The target is a bacterial Fido domain-containing protein: MQSAIVAGEFDGRTFDEDLLLELHRRICADLIPDIAGRWRTTDVVVGDHEPPAYPLVPQRMREYALDLQTRLASLPQEPDDLWLETLAFAEGRLLSIHPFADFNGRVSRVFVDLLTRVLRLPDVDPTPDAGEPTARYLTALRAADRNDWRALMDIWRRRIEEALP

The starting design was an 88-residue minibinder: DLDAILARASRSILLALLRMALRSPATEIPGSIKVLVPSLEGDARIMYVDPEFIREMEERIARADPENRPFLQEFLDALKKKLEEEQQ

Here is the predicted structure of the unmutated complex.
Amino acid sequence: MQSAIVAGEFDGRTFDEDLLLELHRRICADLIPDIAGRWRTTDVVVGDHEPPAYPLVPQRMREYALDLQTRLASLPQEPDDLWLETLAFAEGRLLSIHPFADFNGRVSRVFVDLLTRVLRLPDVDPTPDAGEPTARYLTALRAADRNDWRALMDIWRRRIEEALP
Amino acid sequence: DLDAILARASRSILLALLRMALRSPATEIPGSIKVLVPSLEGDARIMYVDPEFIREMEERIARADPENRPFLQEFLDALKKKLEEEQQ
Repeated sequence: MQSAIVAGEFDGRTFDEDLLLELHRRICADLIPDIAGRWRTTDVVVGDHEPPAYPLVPQRMREYALDLQTRLASLPQEPDDLWLETLAFAEGRLLSIHPFADFNGRVSRVFVDLLTRVLRLPDVDPTPDAGEPTARYLTALRAADRNDWRALMDIWRRRIEEALP
Repeated sequence: DLDAILARASRSILLALLRMALRSPATEIPGSIKVLVPSLEGDARIMYVDPEFIREMEERIARADPENRPFLQEFLDALKKKLEEEQQ
């Protein structure tokens, strides 16, 4: 997957539900073809978080994609807190919905990596273990479930600062 | 009991359980139990198990990789026991 990103295979794509489905298909079609490129048809739990019931996932993902596109279109020319909030929304809301039967973390990391490239941000490693304690990250995700982006914005600020030369 | 068994599941077992969970009831129905099965990434999937699904599992275990059958049978036996306890 990462070498396809470096080769520009996803350049020019709209950041929407179709891109997410394609990323998921590419990540897991060889291992688990039965789920690849499809929204989950079962319910899931993530620690204490209960994502939307599976019949709601298509609607929640459409709403997510439209909201993300509006946020991207509204970004100021200079990076500021609105850029951080958009990144926090892109990561946090996606993981809050948890739209796939598996590999939600992997898809989220690739999707957000593509987004940082389009925004011309430094190459950030959003891997949960990359200098960020797991407990702090999980706490930030739970706050994002309540539309409180501040903790995840702080994590994004640190990711970007650490990636600068 | 079920959690202890699942904590020992290999990646191959988790893949087999994912495939089985895709055929379980999509929502809780009368007479089913709710079982949390680890995903390959470590979060959990919900598997609803009723008597009809137990028969489906028996068929799938019979066709499963022989190396996986003992583990899957142990898990199935634990599910049967839990299902019987919930039908009090």

The site had three parts. Target L31, I32 and I35 formed a hydrophobic patch under the binder's second helix. Target residues 41–46 ran alongside the binder's second strand, with target Y54 near binder position 26. Target H98 and residues A101–R106 met the binder around its loop at positions 40 and 41.

Every structure and effect on binding described here was computed, not measured. Each trial modified the best design so far, called the reference, and was compared with it. Replacements always refer to the binder.

Trial 1 introduced L18S + I29P + S39T + E41D, and predicted affinity went down. Binder L18 had rested against target I32 and I35, whereas the small, polar serine only grazed I32 and D102. Binder E41 had hydrogen-bonded to the backbone of target N104, G105 and R106, and the shorter aspartate missed N104. Either loss could have outweighed threonine's closer contact with target D102.

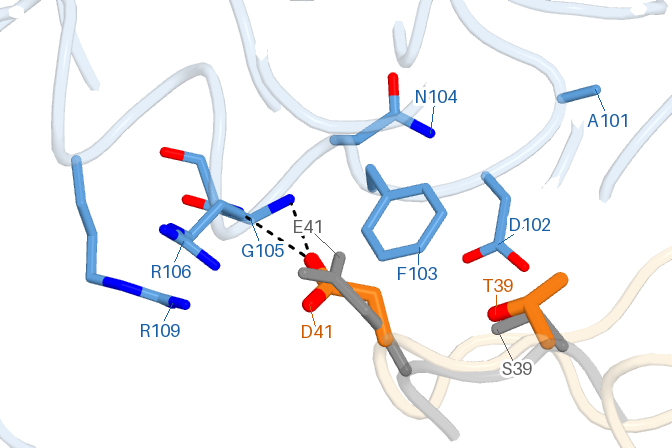
E41D and S39T beside target A101–R106 and R109, with old side chains gray, new ones orange and target residues blue. In every panel, a dashed line is a polar contact in that particular model; a bond that most other predictions lack is treated as absent in the text.

In trial 2, E41P + D43S was predicted to strongly disfavor complex formation. The variant could not be placed reliably on the target. Proline lacks both a backbone NH and glutamate's carboxylate, while serine might not reach target H98, the hydrogen-bond partner of binder D43.

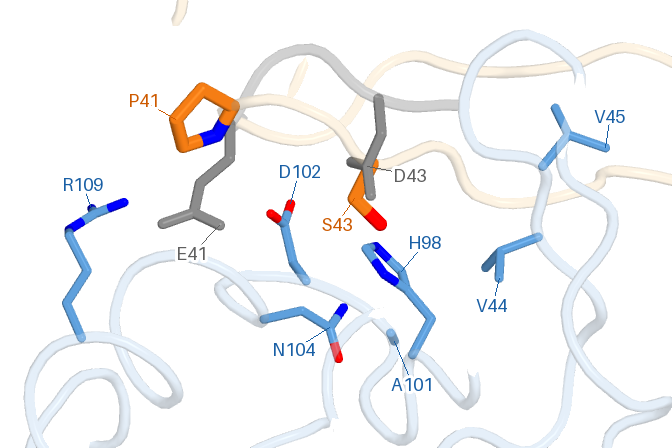
E41P and D43S overlaid on the reference pose, near target H98, D102 and N104.

Trial 3 made L40A, and the modelled interaction was undermined. Alanine kept the backbone hydrogen bond to target D102 but lost leucine's contacts with D102 and F103. This single replacement suggested that the side chain mattered in its own right.

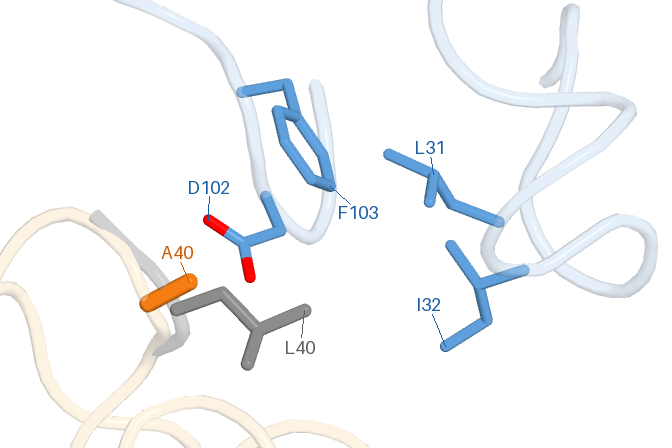
L40A near target L31, I32, D102 and F103.

Trial 4 evaluated L40Y, which hurt predicted binding. Tyrosine kept the same backbone bond and lay against target L31 and F103, but no longer against D102. Since both shrinking and enlarging the residue had cost something, the spot probably suited leucine's intermediate size and nonpolar shape.

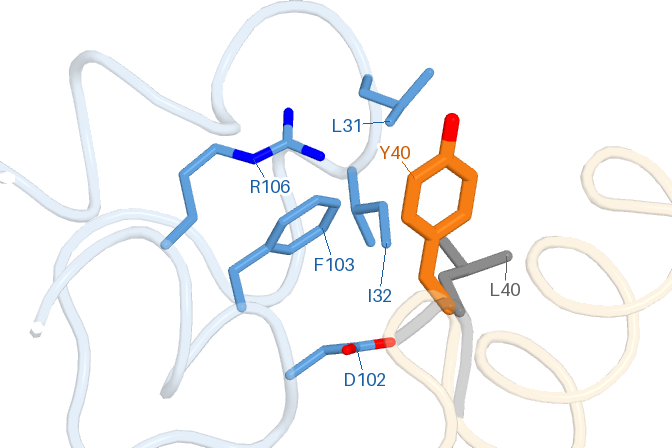
L40Y among target L31, I32, D102, F103 and R106.

Think of trial 5, A26P, as a predicted upgrade to binding. Both residues leaned on target Y54, so no new partner explained the gain. Proline's ring may have fitted the aromatic face better or stiffened the binder loop. This variant became the reference.

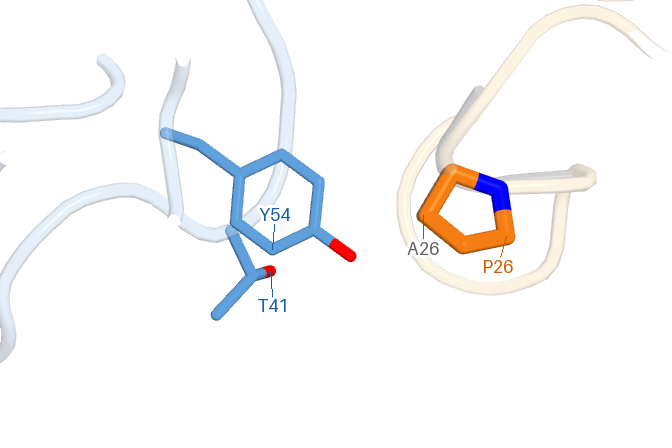
A26P beside target T41 and Y54.

In trial 6, the I46V + P51D variant showed essentially unchanged predicted binding. Valine preserved the backbone pairing with target D43, while its side-chain contact shifted from target V45 to V44. Binder position 51 stayed clear of the target. Neither replacement was kept.

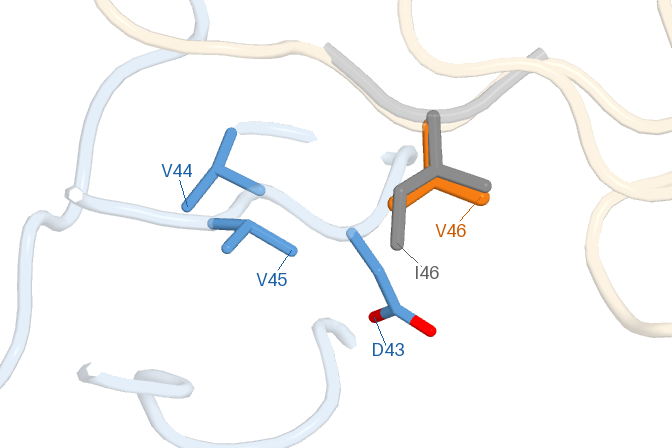
I46V alongside target D43, V44 and V45.

Trial 7 introduced P26H + L36M, and predicted affinity fell sharply. Histidine stayed against target Y54 and added a hydrogen bond to the target T41 backbone, while methionine made fuller contact with target V45. Binder L18, however, lost target I35. The contacts did not readily explain so large a drop, although removing proline may have contributed.

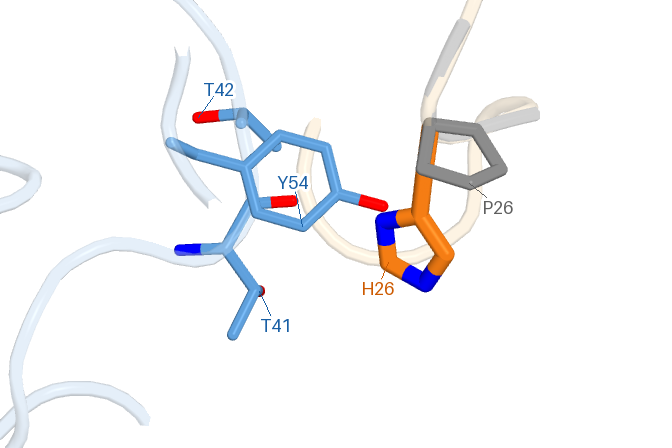
P26H near target T41, T42 and Y54.

In trial 8, L15I + T27D + A44Y + R45H was predicted to favor complex formation. Isoleucine touched target L31 as well as I32. Aspartate hydrogen-bonded to target Y54, which threonine had only brushed, although it also approached the like-charged target D43. Tyrosine kept the backbone pairing with target V45. Histidine retained arginine's bond to the target A101 backbone but gave up the salt bridge to D102. All four entered the reference, with their separate effects unknown.

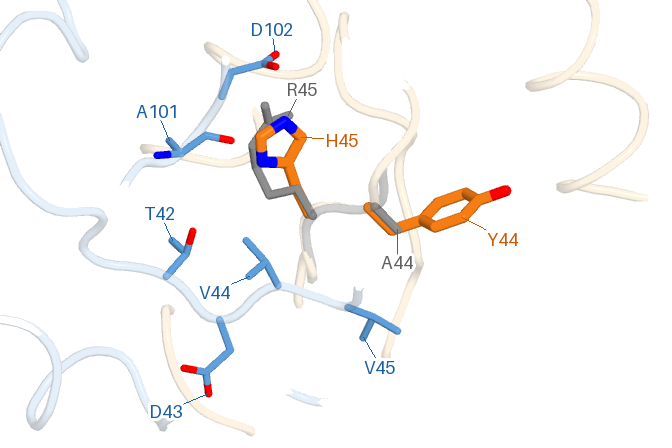
R45H and A44Y beside target T42–V45, A101 and D102.

Trial 9 made P26I + L40F + E41R, and the modelled interaction was severely undermined. No dependable complex emerged. Arginine reversed the charge of a side chain that had bonded to the target's N104–R106 backbone, a plausible cause, but the contacts of binder P26 and L40 were at stake too.

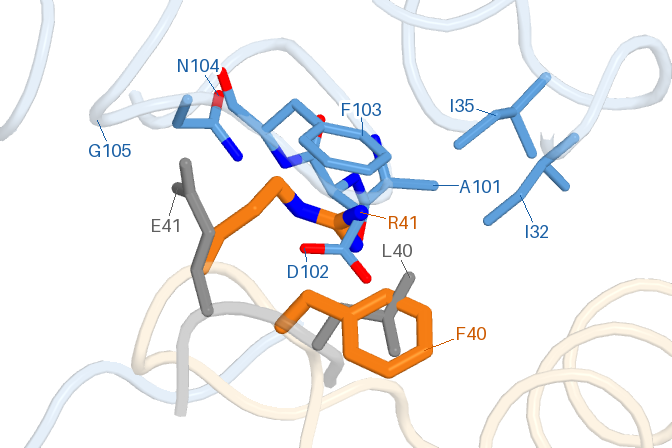
E41R and L40F overlaid on the reference pose, near target I32, I35 and A101–G105.

Trial 10 evaluated L40R, which greatly hurt predicted binding. Arginine lost leucine's contact with target F103 and brought a positive charge close to target R106. The backbone bonds from binder positions 40 and 41 to target D102 also disappeared. Repulsion and lost hydrophobic contact probably unsettled the loop.

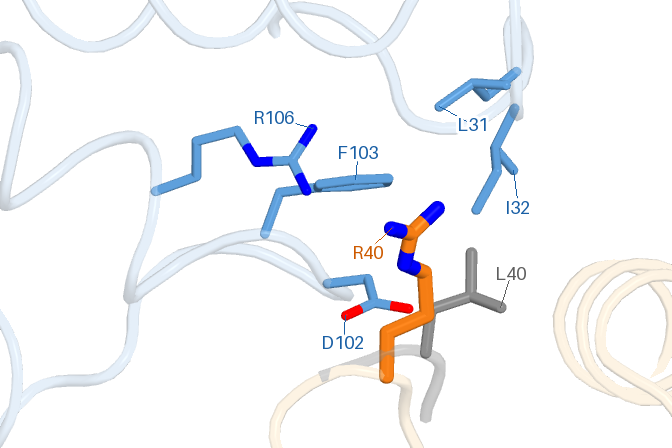
L40R near target D102, F103 and R106.

Think of trial 11, L22V + L36M + L40A + I46N, as a large predicted downgrade. The binder's position on the target became uncertain. L40A had already been unfavorable alone. In addition, valine shortened the side chain that met target I35, and asparagine put a polar group where isoleucine had met target V45.

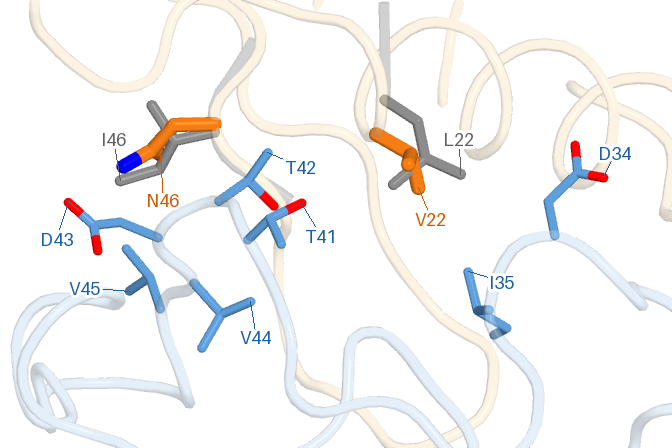
I46N and L22V overlaid on the reference pose, near target D34, I35 and T41–V45.

In trial 12, the R11E + I46V variant showed better predicted binding. Glutamate, like arginine, only skimmed target L31, and valine again traded target V45 for V44. Because I46V had been part of a neutral pair in trial 6, the charge reversal was a tempting explanation, perhaps acting at a distance on target R106. The background differed, however, and neither replacement was isolated. Both joined the reference.

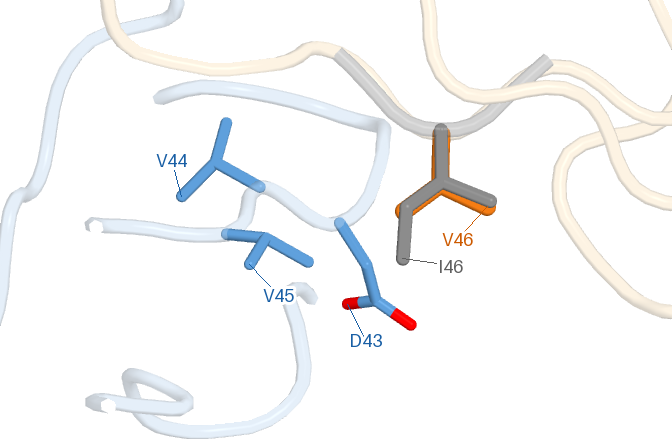
I46V against target D43, V44 and V45.

Trial 13 introduced M20F + S24A + K34R, and predicted affinity went up. Binder positions 20 and 24 had no lasting target contact before or after, and the new arginine only brushed target V45. These contacts did not explain the gain, which may have arisen within the binder's own fold. All three were carried forward.

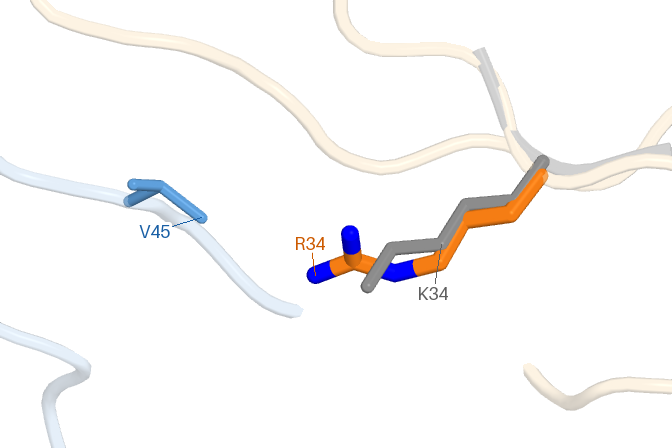
K34R near target V45.

In trial 14, E11Y + L18I + R19A was predicted to disfavor complex formation. Tyrosine settled against target L31, but isoleucine exchanged target I35 for D102, a poorer partner for a hydrocarbon. Alanine removed the salt bridge between binder R19 and target D34. Both changes plausibly loosened the helix's hold.

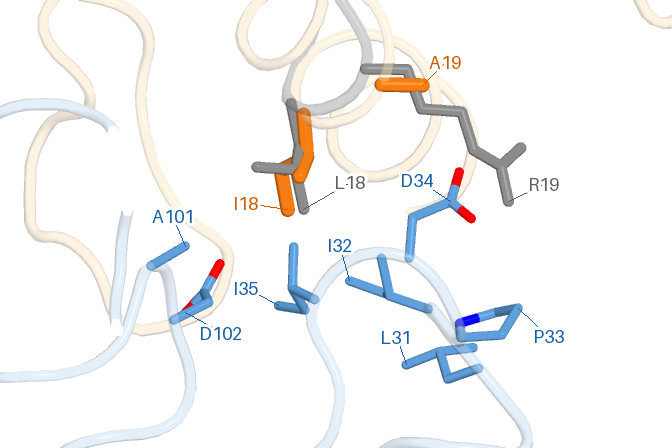
L18I and R19A near target L31–I35, A101 and D102.

Trial 15 made I5V + L18V + D43G + Y44R, and the modelled interaction was undermined. Valine at 18 still reached target I32 and I35, arginine preserved the backbone pairing with target V45, and binder position 5 remained off the interface. Glycine lost aspartate's hydrogen bond to target H98 and most of its contact with target V46. That loss, with added flexibility in the strand, was a reasonable suspect.

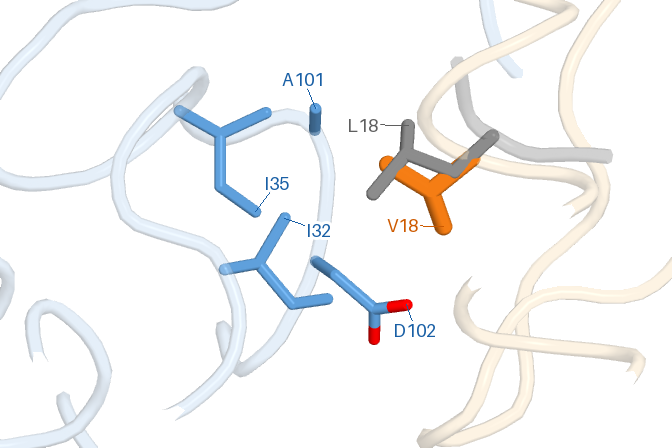
L18V beside target I32, I35, A101 and D102.

Trial 16 evaluated R19Y + P26M + E41D, which badly hurt predicted binding. Tyrosine replaced the salt bridge to target D34 with a hydrogen bond. Methionine touched target T41 and Y54 but lacked proline's rigidity. Aspartate missed the target R106 backbone. As in trial 1, it seemed too short to make glutamate's full set of bonds.

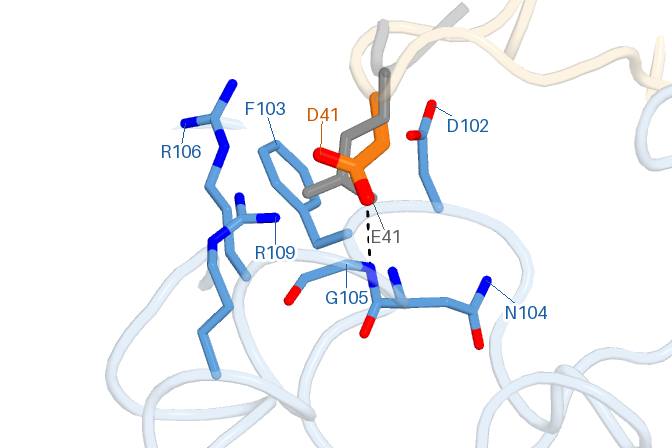
E41D beside target D102–R106 and R109.

Think of trial 17, S39Y, as a major predicted downgrade. No trustworthy binding arrangement was found. Serine had made only glancing contact with target D102, so there was little to lose directly. More likely, the bulky ring crowded the target or distorted the adjoining binder loop.

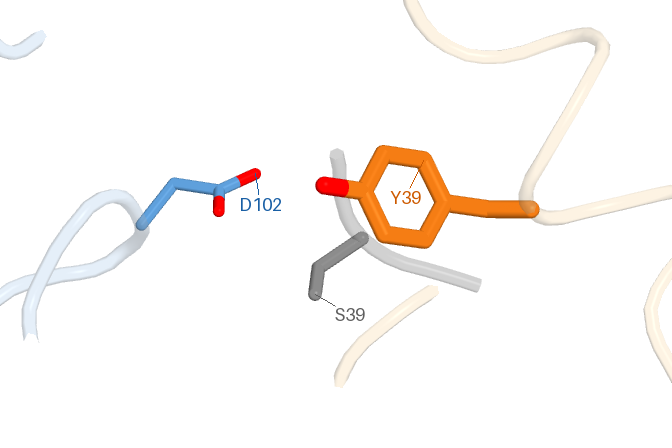
S39Y overlaid on the reference pose, near target D102.

In trial 18, the E11S + L36I + D43Y variant showed much poorer predicted binding. Serine and isoleucine lost faint contacts with target L31 and V45, respectively. Tyrosine spread across target V44, V46, H98, A101 and D102, hydrogen-bonding to A101, D102 and N104. Yet aspartate's hydrogen bond to target H98 was gone, and binder L40 lost target I32. A broader footprint did not guarantee a better predicted fit.

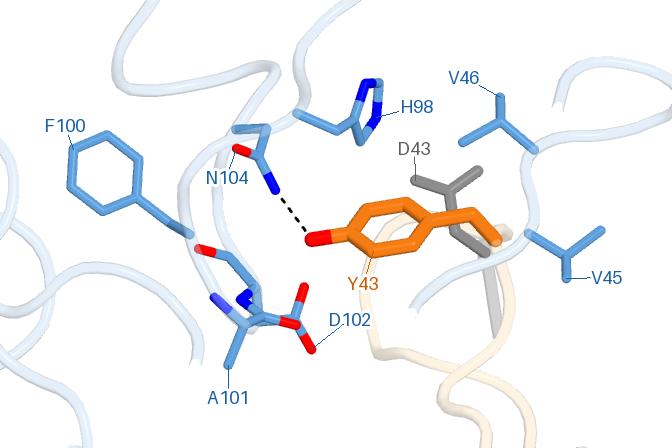
D43Y among target V46, H98, A101, D102 and N104.

The best design overall came from trial 13 and combined the replacements from trials 5, 8, 12 and 13. It had a confidently modelled interface and far better predicted binding than the start.

Its sequence was: DLDAILARASESILIALLRFALRAPPDEIPGSIRVLVPSLEGDYHVMYVDPEFIREMEERIARADPENRPFLQEFLDALKKKLEEEQQ

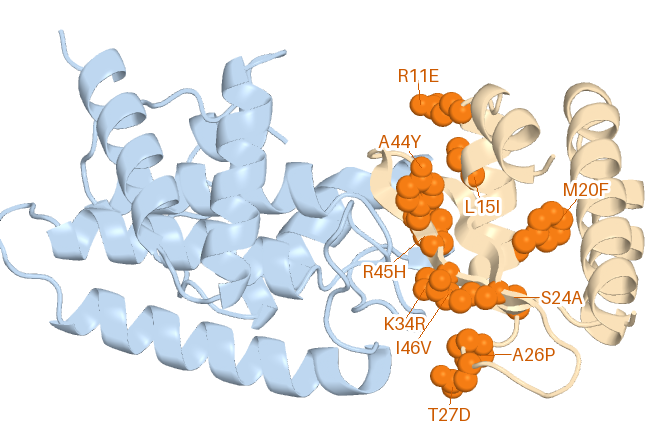
The final complex, with the target pale blue, the binder pale orange and side chains that differ from the start as orange spheres.

For this target, the predictions favor aliphatic side chains at binder positions 15, 18 and 22 over target L31, I32 and I35, with binder R19 pairing with target D34. They favor proline at 26 against target Y54, where the neighboring binder D27 can add a hydrogen bond. In the binder's 40–41 loop, they favor leucine against target F103, followed by a glutamate long enough to engage the N104–R106 backbone. Along the second strand, they favor aspartate at 43 facing target H98, backbone pairing from positions 44 and 46, and a branched hydrophobic side chain at 46.

The clearest things to avoid, each predicted from a single replacement, are a bulky tyrosine at binder position 39 and a tiny, aromatic or positively charged residue at 40. Combined replacements also argue, less decisively, against shortening binder E41 or reversing its charge, and against giving up binder R19, P26 or D43.